Client: The target is the UPF0033 domain-containing protein from Oscillospiraceae, and the binder is a nanobody; each chain is numbered sequentially as shown.
Target sequence: METIKVDARGLSCPQPVLLTMEALKQDAARYEILVDDHTAQQNVTRYLQKAGKTVTVSESGDSVTLSAE
Starting binder sequence, the first baseline: QVQLQESGGGLVQAGGSLRLSCAVSGSVSSVLLVGWYRQAPGKQREFVASITSGGIIRYRDSVKGRFTISRDNAKNTVYLQMNSLKPEDTAVYYCNAALRDSDDIFDIEDYWGQGTQVTVSS

Predicted structure:
Amino acid sequence: METIKVDARGLSCPQPVLLTMEALKQDAARYEILVDDHTAQQNVTRYLQKAGKTVTVSESGDSVTLSAE
Amino acid sequence: QVQLQESGGGLVQAGGSLRLSCAVSGSVSSVLLVGWYRQAPGKQREFVASITSGGIIRYRDSVKGRFTISRDNAKNTVYLQMNSLKPEDTAVYYCNAALRDSDDIFDIEDYWGQGTQVTVSS
Repeated sequence: METIKVDARGLSCPQPVLLTMEALKQDAARYEILVDDHTAQQNVTRYLQKAGKTVTVSESGDSVTLSAE
Repeated sequence: QVQLQESGGGLVQAGGSLRLSCAVSGSVSSVLLVGWYRQAPGKQREFVASITSGGIIRYRDSVKGRFTISRDNAKNTVYLQMNSLKPEDTAVYYCNAALRDSDDIFDIEDYWGQGTQVTVSS
């Protein structure tokens, strides 16, 4: 199964959550959501956890990757 | 109270074009995201294209450059212009709309249309 990747950097609330919701409508083993803003990180993490996913945080430069399984 | 009506499907020869419409009606307070998905027999449903209330547009890689999503906010209608159609585009196309039910961004409900058949013959 592939990983679905979403680039949500530079987007204002609620766009990062909406794109995450869109991604979850596709079956995948893993989802990776890229954000660059603390509010987006908190909201996307909360949404993924509400959907039953385990979220792992990984930083790269000024971006954060939220990995969900 | 909320209804999605897809239209515009049909039979077309390879290389042809179709324009799908998804009209959102009923007690609609805020349409946040409209997406097109498709499913061919024996396959998983797959994402095709979407547009957010903020104007963020996304496409499946295999349709980029051939399909164009657009929105008419006055009519609460989203269009999918499908050009250069290929037999592998054959599927039932579904519209999905995500609406805000309250001020909480996590209190979002989504609705699906019944689907419209697109058949591309070689």
All structures and binding outcomes discussed here are computed, not measured in any experiment.

Client: The first candidate carries G54S in CDR2 and F106Q in CDR3. Would you be so kind as to tell me whether it binds the target more tightly or more loosely than the baseline does?

Consultant: Neither; it is predicted to bind about as well, so the baseline stays. G54 makes only slight contact with target Q15, while S54 hydrogen-bonds to it. F106 lies against target N43, R46 and Y47, and its backbone hydrogen-bonds to K50. Q106 keeps R46 and Y47 and its side chain bonds to the backbone of N43, but the K50 bond goes. Perhaps the polar gain at 54 offsets the loss of an aromatic ring at 106; the pair can't be separated.

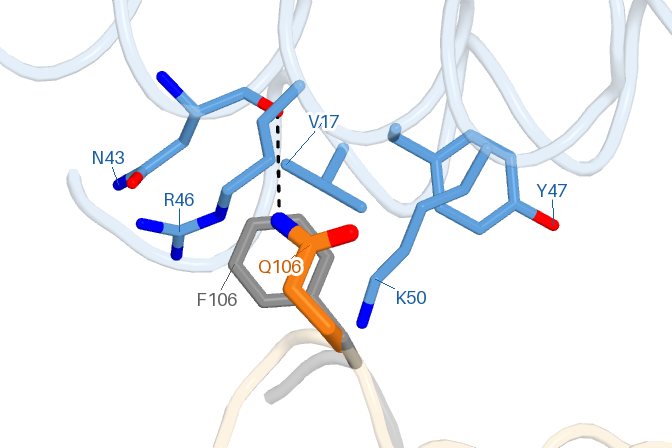
Close-up of F106Q near target residues N43, R46, Y47 and K50, with the old side chain gray, the new one orange and the target blue. Here and below, any dashes link polar atoms that lie close in one sampled model; the text follows the consensus of the predictions, so the two can differ.

Client: Now G54W in CDR2 with A98L in CDR3, on that same baseline. Would this candidate be preferred for engaging the target?

Consultant: Yes, it is predicted to bind far better, and it becomes the baseline. Where G54 offers almost nothing, W54 covers target P14, Q15 and L18. A98 touches only M21; L98 reaches both L18 and M21. The likely reason is more hydrophobic surface against a largely nonpolar patch, though the two replacements arrive together and neither can claim the credit.

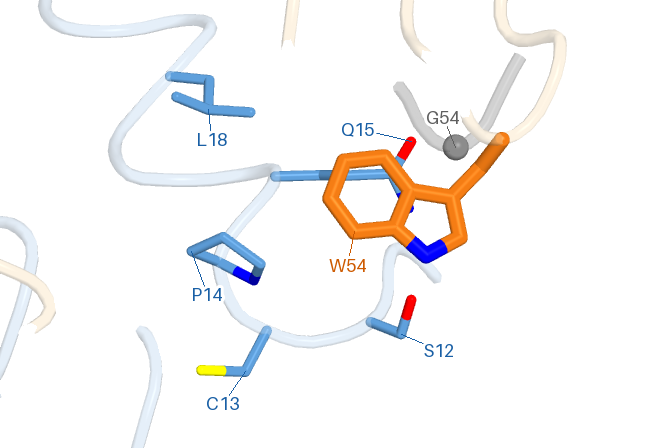
Close-up of G54W beside target residues P14, Q15 and L18.

Client: Evaluate how I56D, in CDR2, affects the binder compared with the new baseline.

Consultant: It probably underperforms the baseline by a wide margin, so it is dropped. I56 rests on target L11, and D56 hardly meets it. Nearby, T52 loses its hydrogen bond to Q15 and W54 loses P14. A charged side chain is probably a poor partner for a leucine.

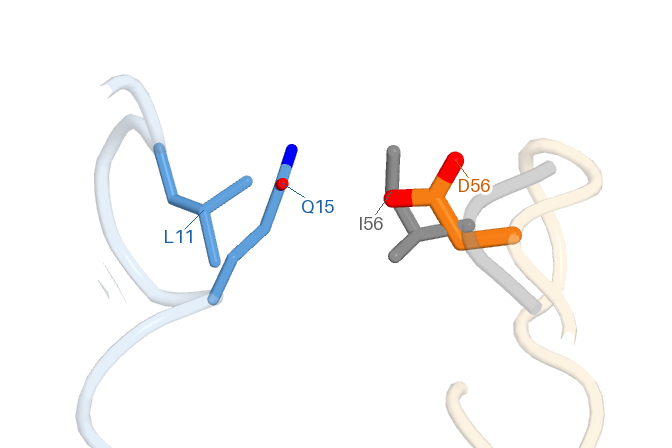
Close-up of I56D near target residues L11 and Q15.

Client: Does the binder bind the target better with L33M in CDR1, S50G in CDR2, and I108L and D110F in CDR3?

Consultant: No, far worse by prediction, and the baseline holds. In it, L33 sits on target L18, S50 hydrogen-bonds to E22, I108 covers L18 and M21, and D110 forms a salt bridge with K25. The model finds no reliable placement for the variant, so its new contacts can't be read. One plausible cost is that glycine has no side chain to bond to E22 and phenylalanine no charge to pair with K25, but the four changes can't be told apart.

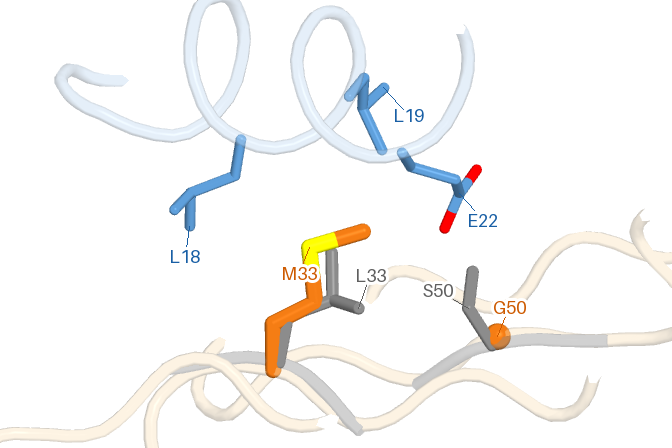
Close-up of L33M and S50G near target residues L18, L19 and E22, with the variant laid onto the earlier design's pose.

Client: Take L33F in CDR1 by itself. Does this candidate bind more tightly or more loosely than the baseline?

Consultant: More loosely, and by a large margin, according to the prediction; it is not kept. L33 packs against target L18 in the baseline, while F33 gets no dependable pose. Both side chains are hydrophobic, so the trouble may be the size of the phenylalanine ring, though without a trustworthy pose that is only a guess.

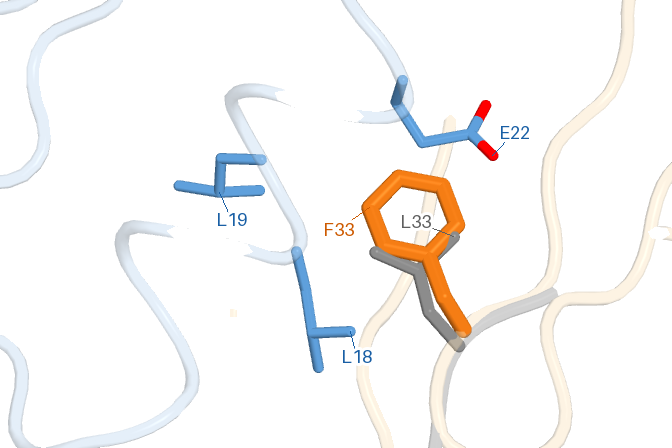
Close-up of L33F near target residues L18, L19 and E22.

Client: Next come L32F in CDR1, W54M and I56L in CDR2, and N96D in CDR3. Would that candidate be preferred over the baseline?

Consultant: No, the baseline is predicted to bind better, and it stays in place. F32 still meets target L18, L56 keeps L11 and adds L19, and D96 adds a salt bridge to the K25 contact that N96 already has. M54, however, keeps only Q15 of the three residues W54 covers, and F106 loses R46 and Y47. The smaller surface of methionine may contribute, but four changes came together.

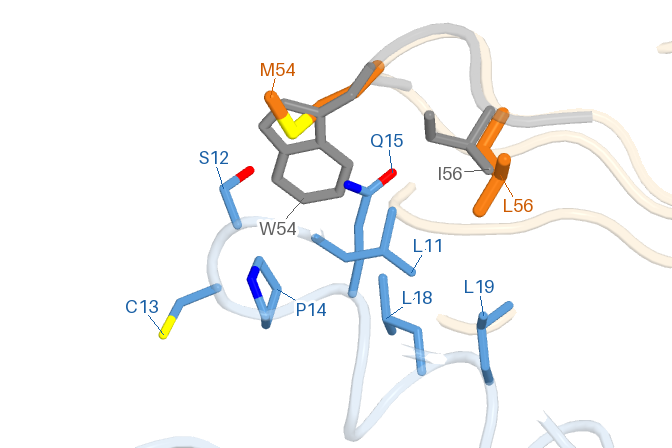
Close-up of W54M and I56L near target residues L11, P14, Q15, L18 and L19.

Client: Evaluate L33N in CDR1, R58W in CDR2, and F106L and I108Y in CDR3 against the baseline.

Consultant: The candidate probably underperforms the baseline badly, and it is set aside. The baseline has L33 on target L18, R58 against L19 and in a salt bridge with E22, F106 over N43, R46 and Y47, and I108 on L18 and M21. The variant has no reliable pose to compare. Tryptophan can't replace the charge pairing of R58 with E22, which may be part of the cost; the set doesn't show how much each change matters.

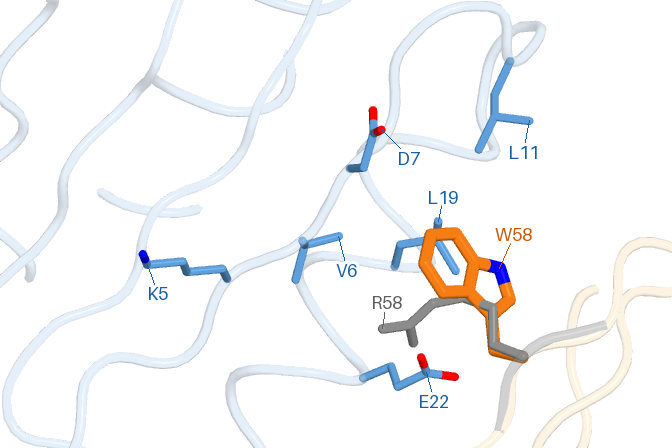
Close-up of R58W near target residues L11, L19 and E22, with the variant laid onto the earlier design's pose.

Client: Does the binder do better with R58S in CDR2 and L98N in CDR3?

Consultant: No, it is predicted to be far worse, and the baseline is unchanged. R58 pairs with target E22 and leans on L19; L98 fills in against L18 and M21. Neither S58 nor N98 is placed with confidence. Serine carries no charge for E22, and asparagine is a polar choice beside leucine and methionine, so either or both could be responsible.

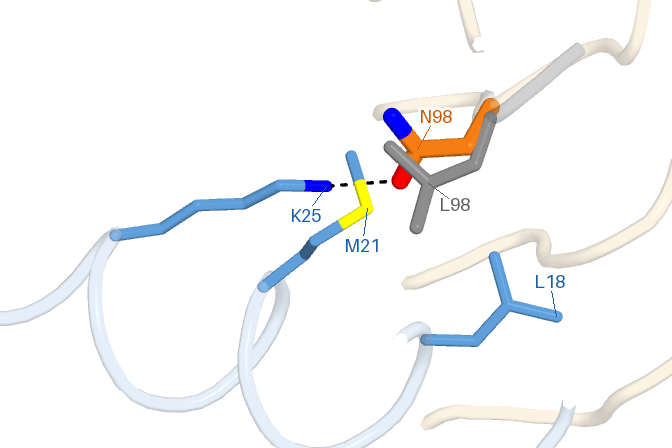
Close-up of L98N near target residues L18, M21 and K25.

Client: What about I56L in CDR2 with N96D, L98I and D110S in CDR3: tighter or looser than the baseline?

Consultant: Much looser, by prediction, so nothing is carried forward. In the baseline, I56 touches target L11, N96 lies on K25, L98 packs against L18 and M21, and D110 makes a salt bridge with K25. None of the new side chains has a dependable position. Serine's lack of charge at 110 may matter, but the result belongs to all four changes.

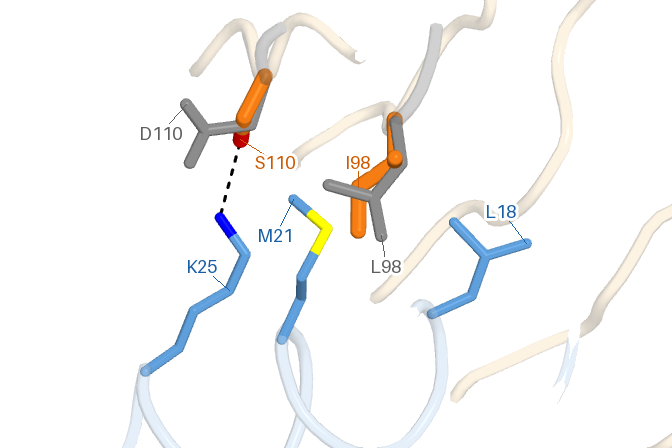
Close-up of L98I and D110S near target residues L18, M21 and K25.

Client: Would N96I, alone in CDR3, be preferred?

Consultant: No, the baseline is predicted to bind far better and is retained. I96 still packs on target K25, as N96 does, so the direct contact survives. The losses lie elsewhere: the F47 backbone bond to Q26, the T52 bond to Q15 and L98's contact with M21. A nonpolar side chain may suit the surroundings of a charged lysine less well, but the contacts don't settle why the drop is so large.

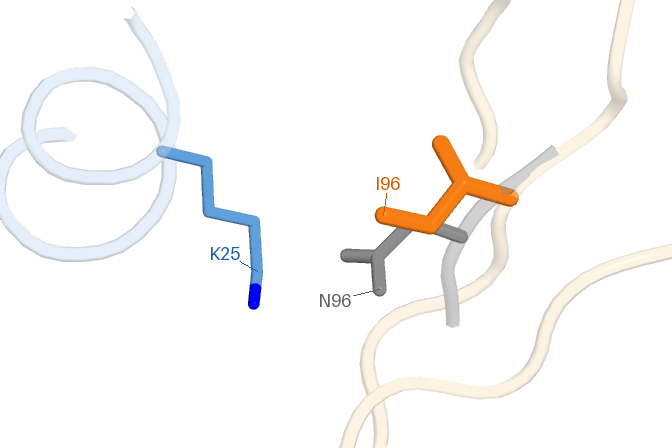
Close-up of N96I beside target residue K25.

Client: Evaluate L33F in CDR1 combined with L98I in CDR3.

Consultant: It probably falls far short of the baseline, which remains. L33 contacts target L18, and L98 contacts L18 and M21; F33 and I98 have no trustworthy placement. L33F alone is already predicted to be far worse, so it may account for much of this, leaving the effect of L98I unresolved.

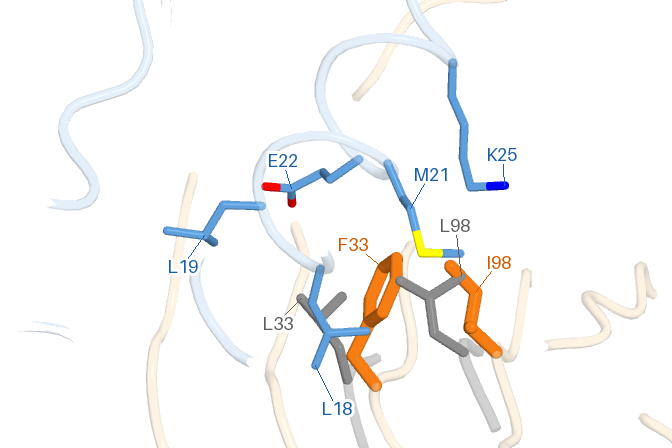
Close-up of L98I and L33F near target residues L18, L19, M21, E22 and K25.

Client: Does the binder bind better with I56S in CDR2?

Consultant: No, far worse in the predictions, and it is rejected. I56 packs on target L11, whereas S56 has no lasting contact with the target. T52 also loses its bond to Q15, and W54 its contact with P14. Serine is probably too small and too polar to stand in for isoleucine here.

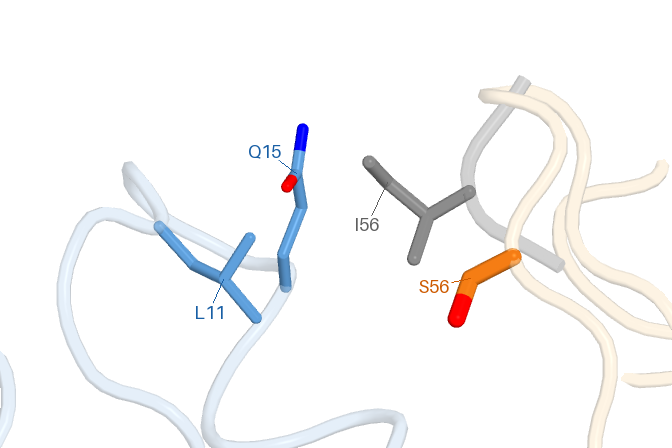
Close-up of I56S near target residues L11 and Q15.

Client: Consider W54L and I56H in CDR2 with N96W and F106V in CDR3. Is the candidate a tighter or looser binder?

Consultant: Far looser, as modelled, so the baseline stands. It has W54 on target P14, Q15 and L18, I56 on L11, N96 on K25, and F106 on N43, R46 and Y47. The replacements have no reliable pose. Leucine and valine offer less surface than the aromatic rings they replace, which may hurt, but the combination hides individual effects.

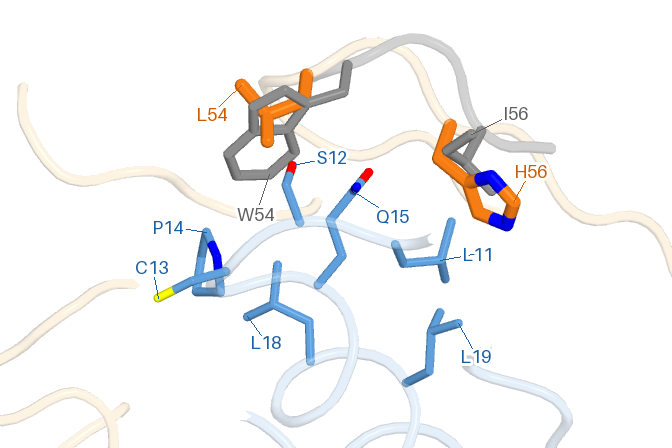
Close-up of W54L and I56H near target residues L11, P14, Q15, L18 and L19.

Client: Would L33M in CDR1 with D101S, I105V and F106L in CDR3 be preferred over the baseline?

Consultant: Yes, it is predicted to bind better, and all four replacements enter the baseline. M33 keeps the contact with target L18. V105 retains P14 and N43 and adds C13; L106 retains N43, R46 and Y47 and adds V17. Residue 101 has no steady target contact before or after. The extra nonpolar contacts may help, though no single change can be credited.

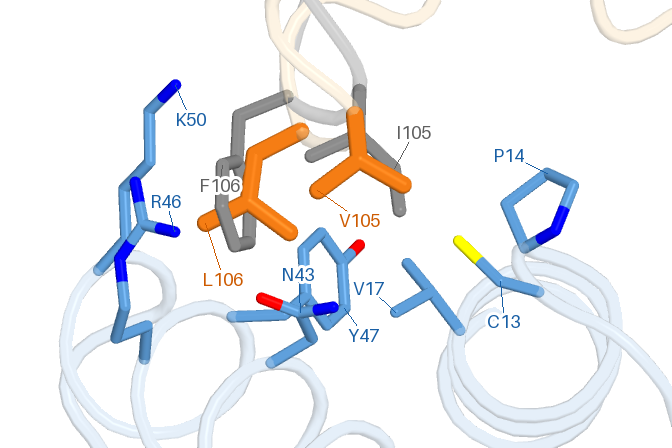
Close-up of F106L and I105V near target residues C13, P14, V17, N43, R46 and Y47.

Client: Evaluate D110A, in CDR3, against this updated baseline.

Consultant: It probably underperforms by a wide margin and is not adopted. D110 forms a salt bridge with target K25; A110 scarcely reaches that lysine. R45 also loses its bond to the K25 backbone and N96 its packing there, while Q44 gains contact with D27. Removing the negative charge opposite a positive lysine is the likeliest cause.

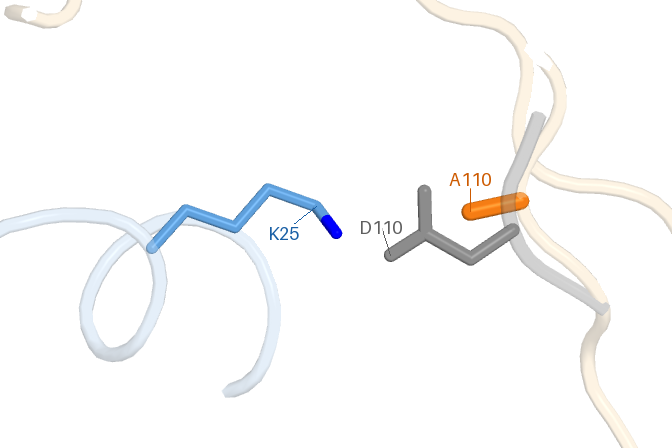
Close-up of D110A beside target residue K25.

Client: And S102G, also in CDR3: does the binder bind better with it?

Consultant: Yes, better by prediction, so it joins the baseline. Neither S102 nor G102 has a steady contact with the target, and no other contact is seen to change. The contacts therefore don't explain the gain.

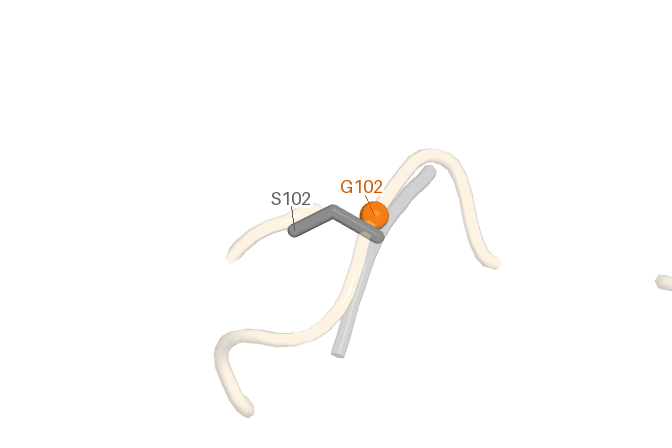
Close-up of S102G, with no target residue close enough to be drawn.

Client: Which design is the overall best, then?

Consultant: This last baseline, predicted to bind far better than the starting binder. It combines L33M, G54W, A98L, D101S, S102G, I105V and F106L.
Final binder sequence: QVQLQESGGGLVQAGGSLRLSCAVSGSVSSVLMVGWYRQAPGKQREFVASITSWGIIRYRDSVKGRFTISRDNAKNTVYLQMNSLKPEDTAVYYCNALLRSGDDVLDIEDYWGQGTQVTVSS

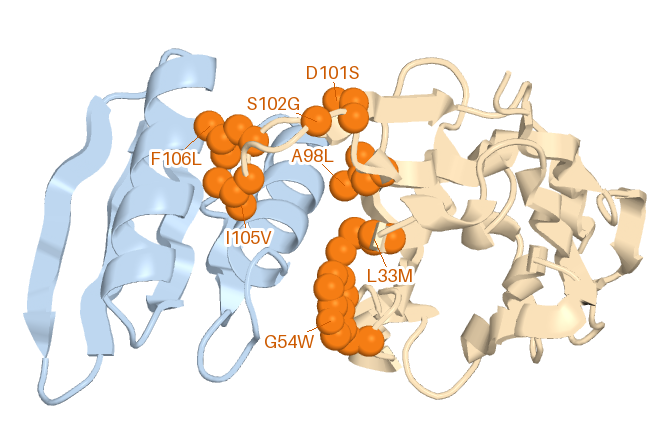
The whole final complex, with the target pale blue, the binder pale orange and the side chains that differ from the start shown as orange spheres.

Client: What does this target want from a binder?

Consultant: The predictions favor a hydrophobic center framed by matched charges. For the center, they favor W54 over target P14, Q15 and L18, and L98 over L18 and M21, though these two were gained together. Position 56 wants a nonpolar side chain against L11: aspartate and serine each fail alone, and leucine appears only in losing combinations. At 33, phenylalanine fails alone, while methionine appears in one winning set and one losing set, so it is tolerated rather than proven. Leucine at 106 has the same mixed record.

For the charges, keep D110 opposite K25, the clearest case, since alanine alone is costly. R58 opposite E22 looks valuable too, but its replacements were tested only in company. Keep N96 beside K25: isoleucine fails alone, and aspartate is unproven. Avoid polar or charged side chains facing L11, and avoid giving up the negative charge at K25. Finally, S102G is a reminder that a residue away from the target can matter in the predictions for reasons the contacts don't reveal.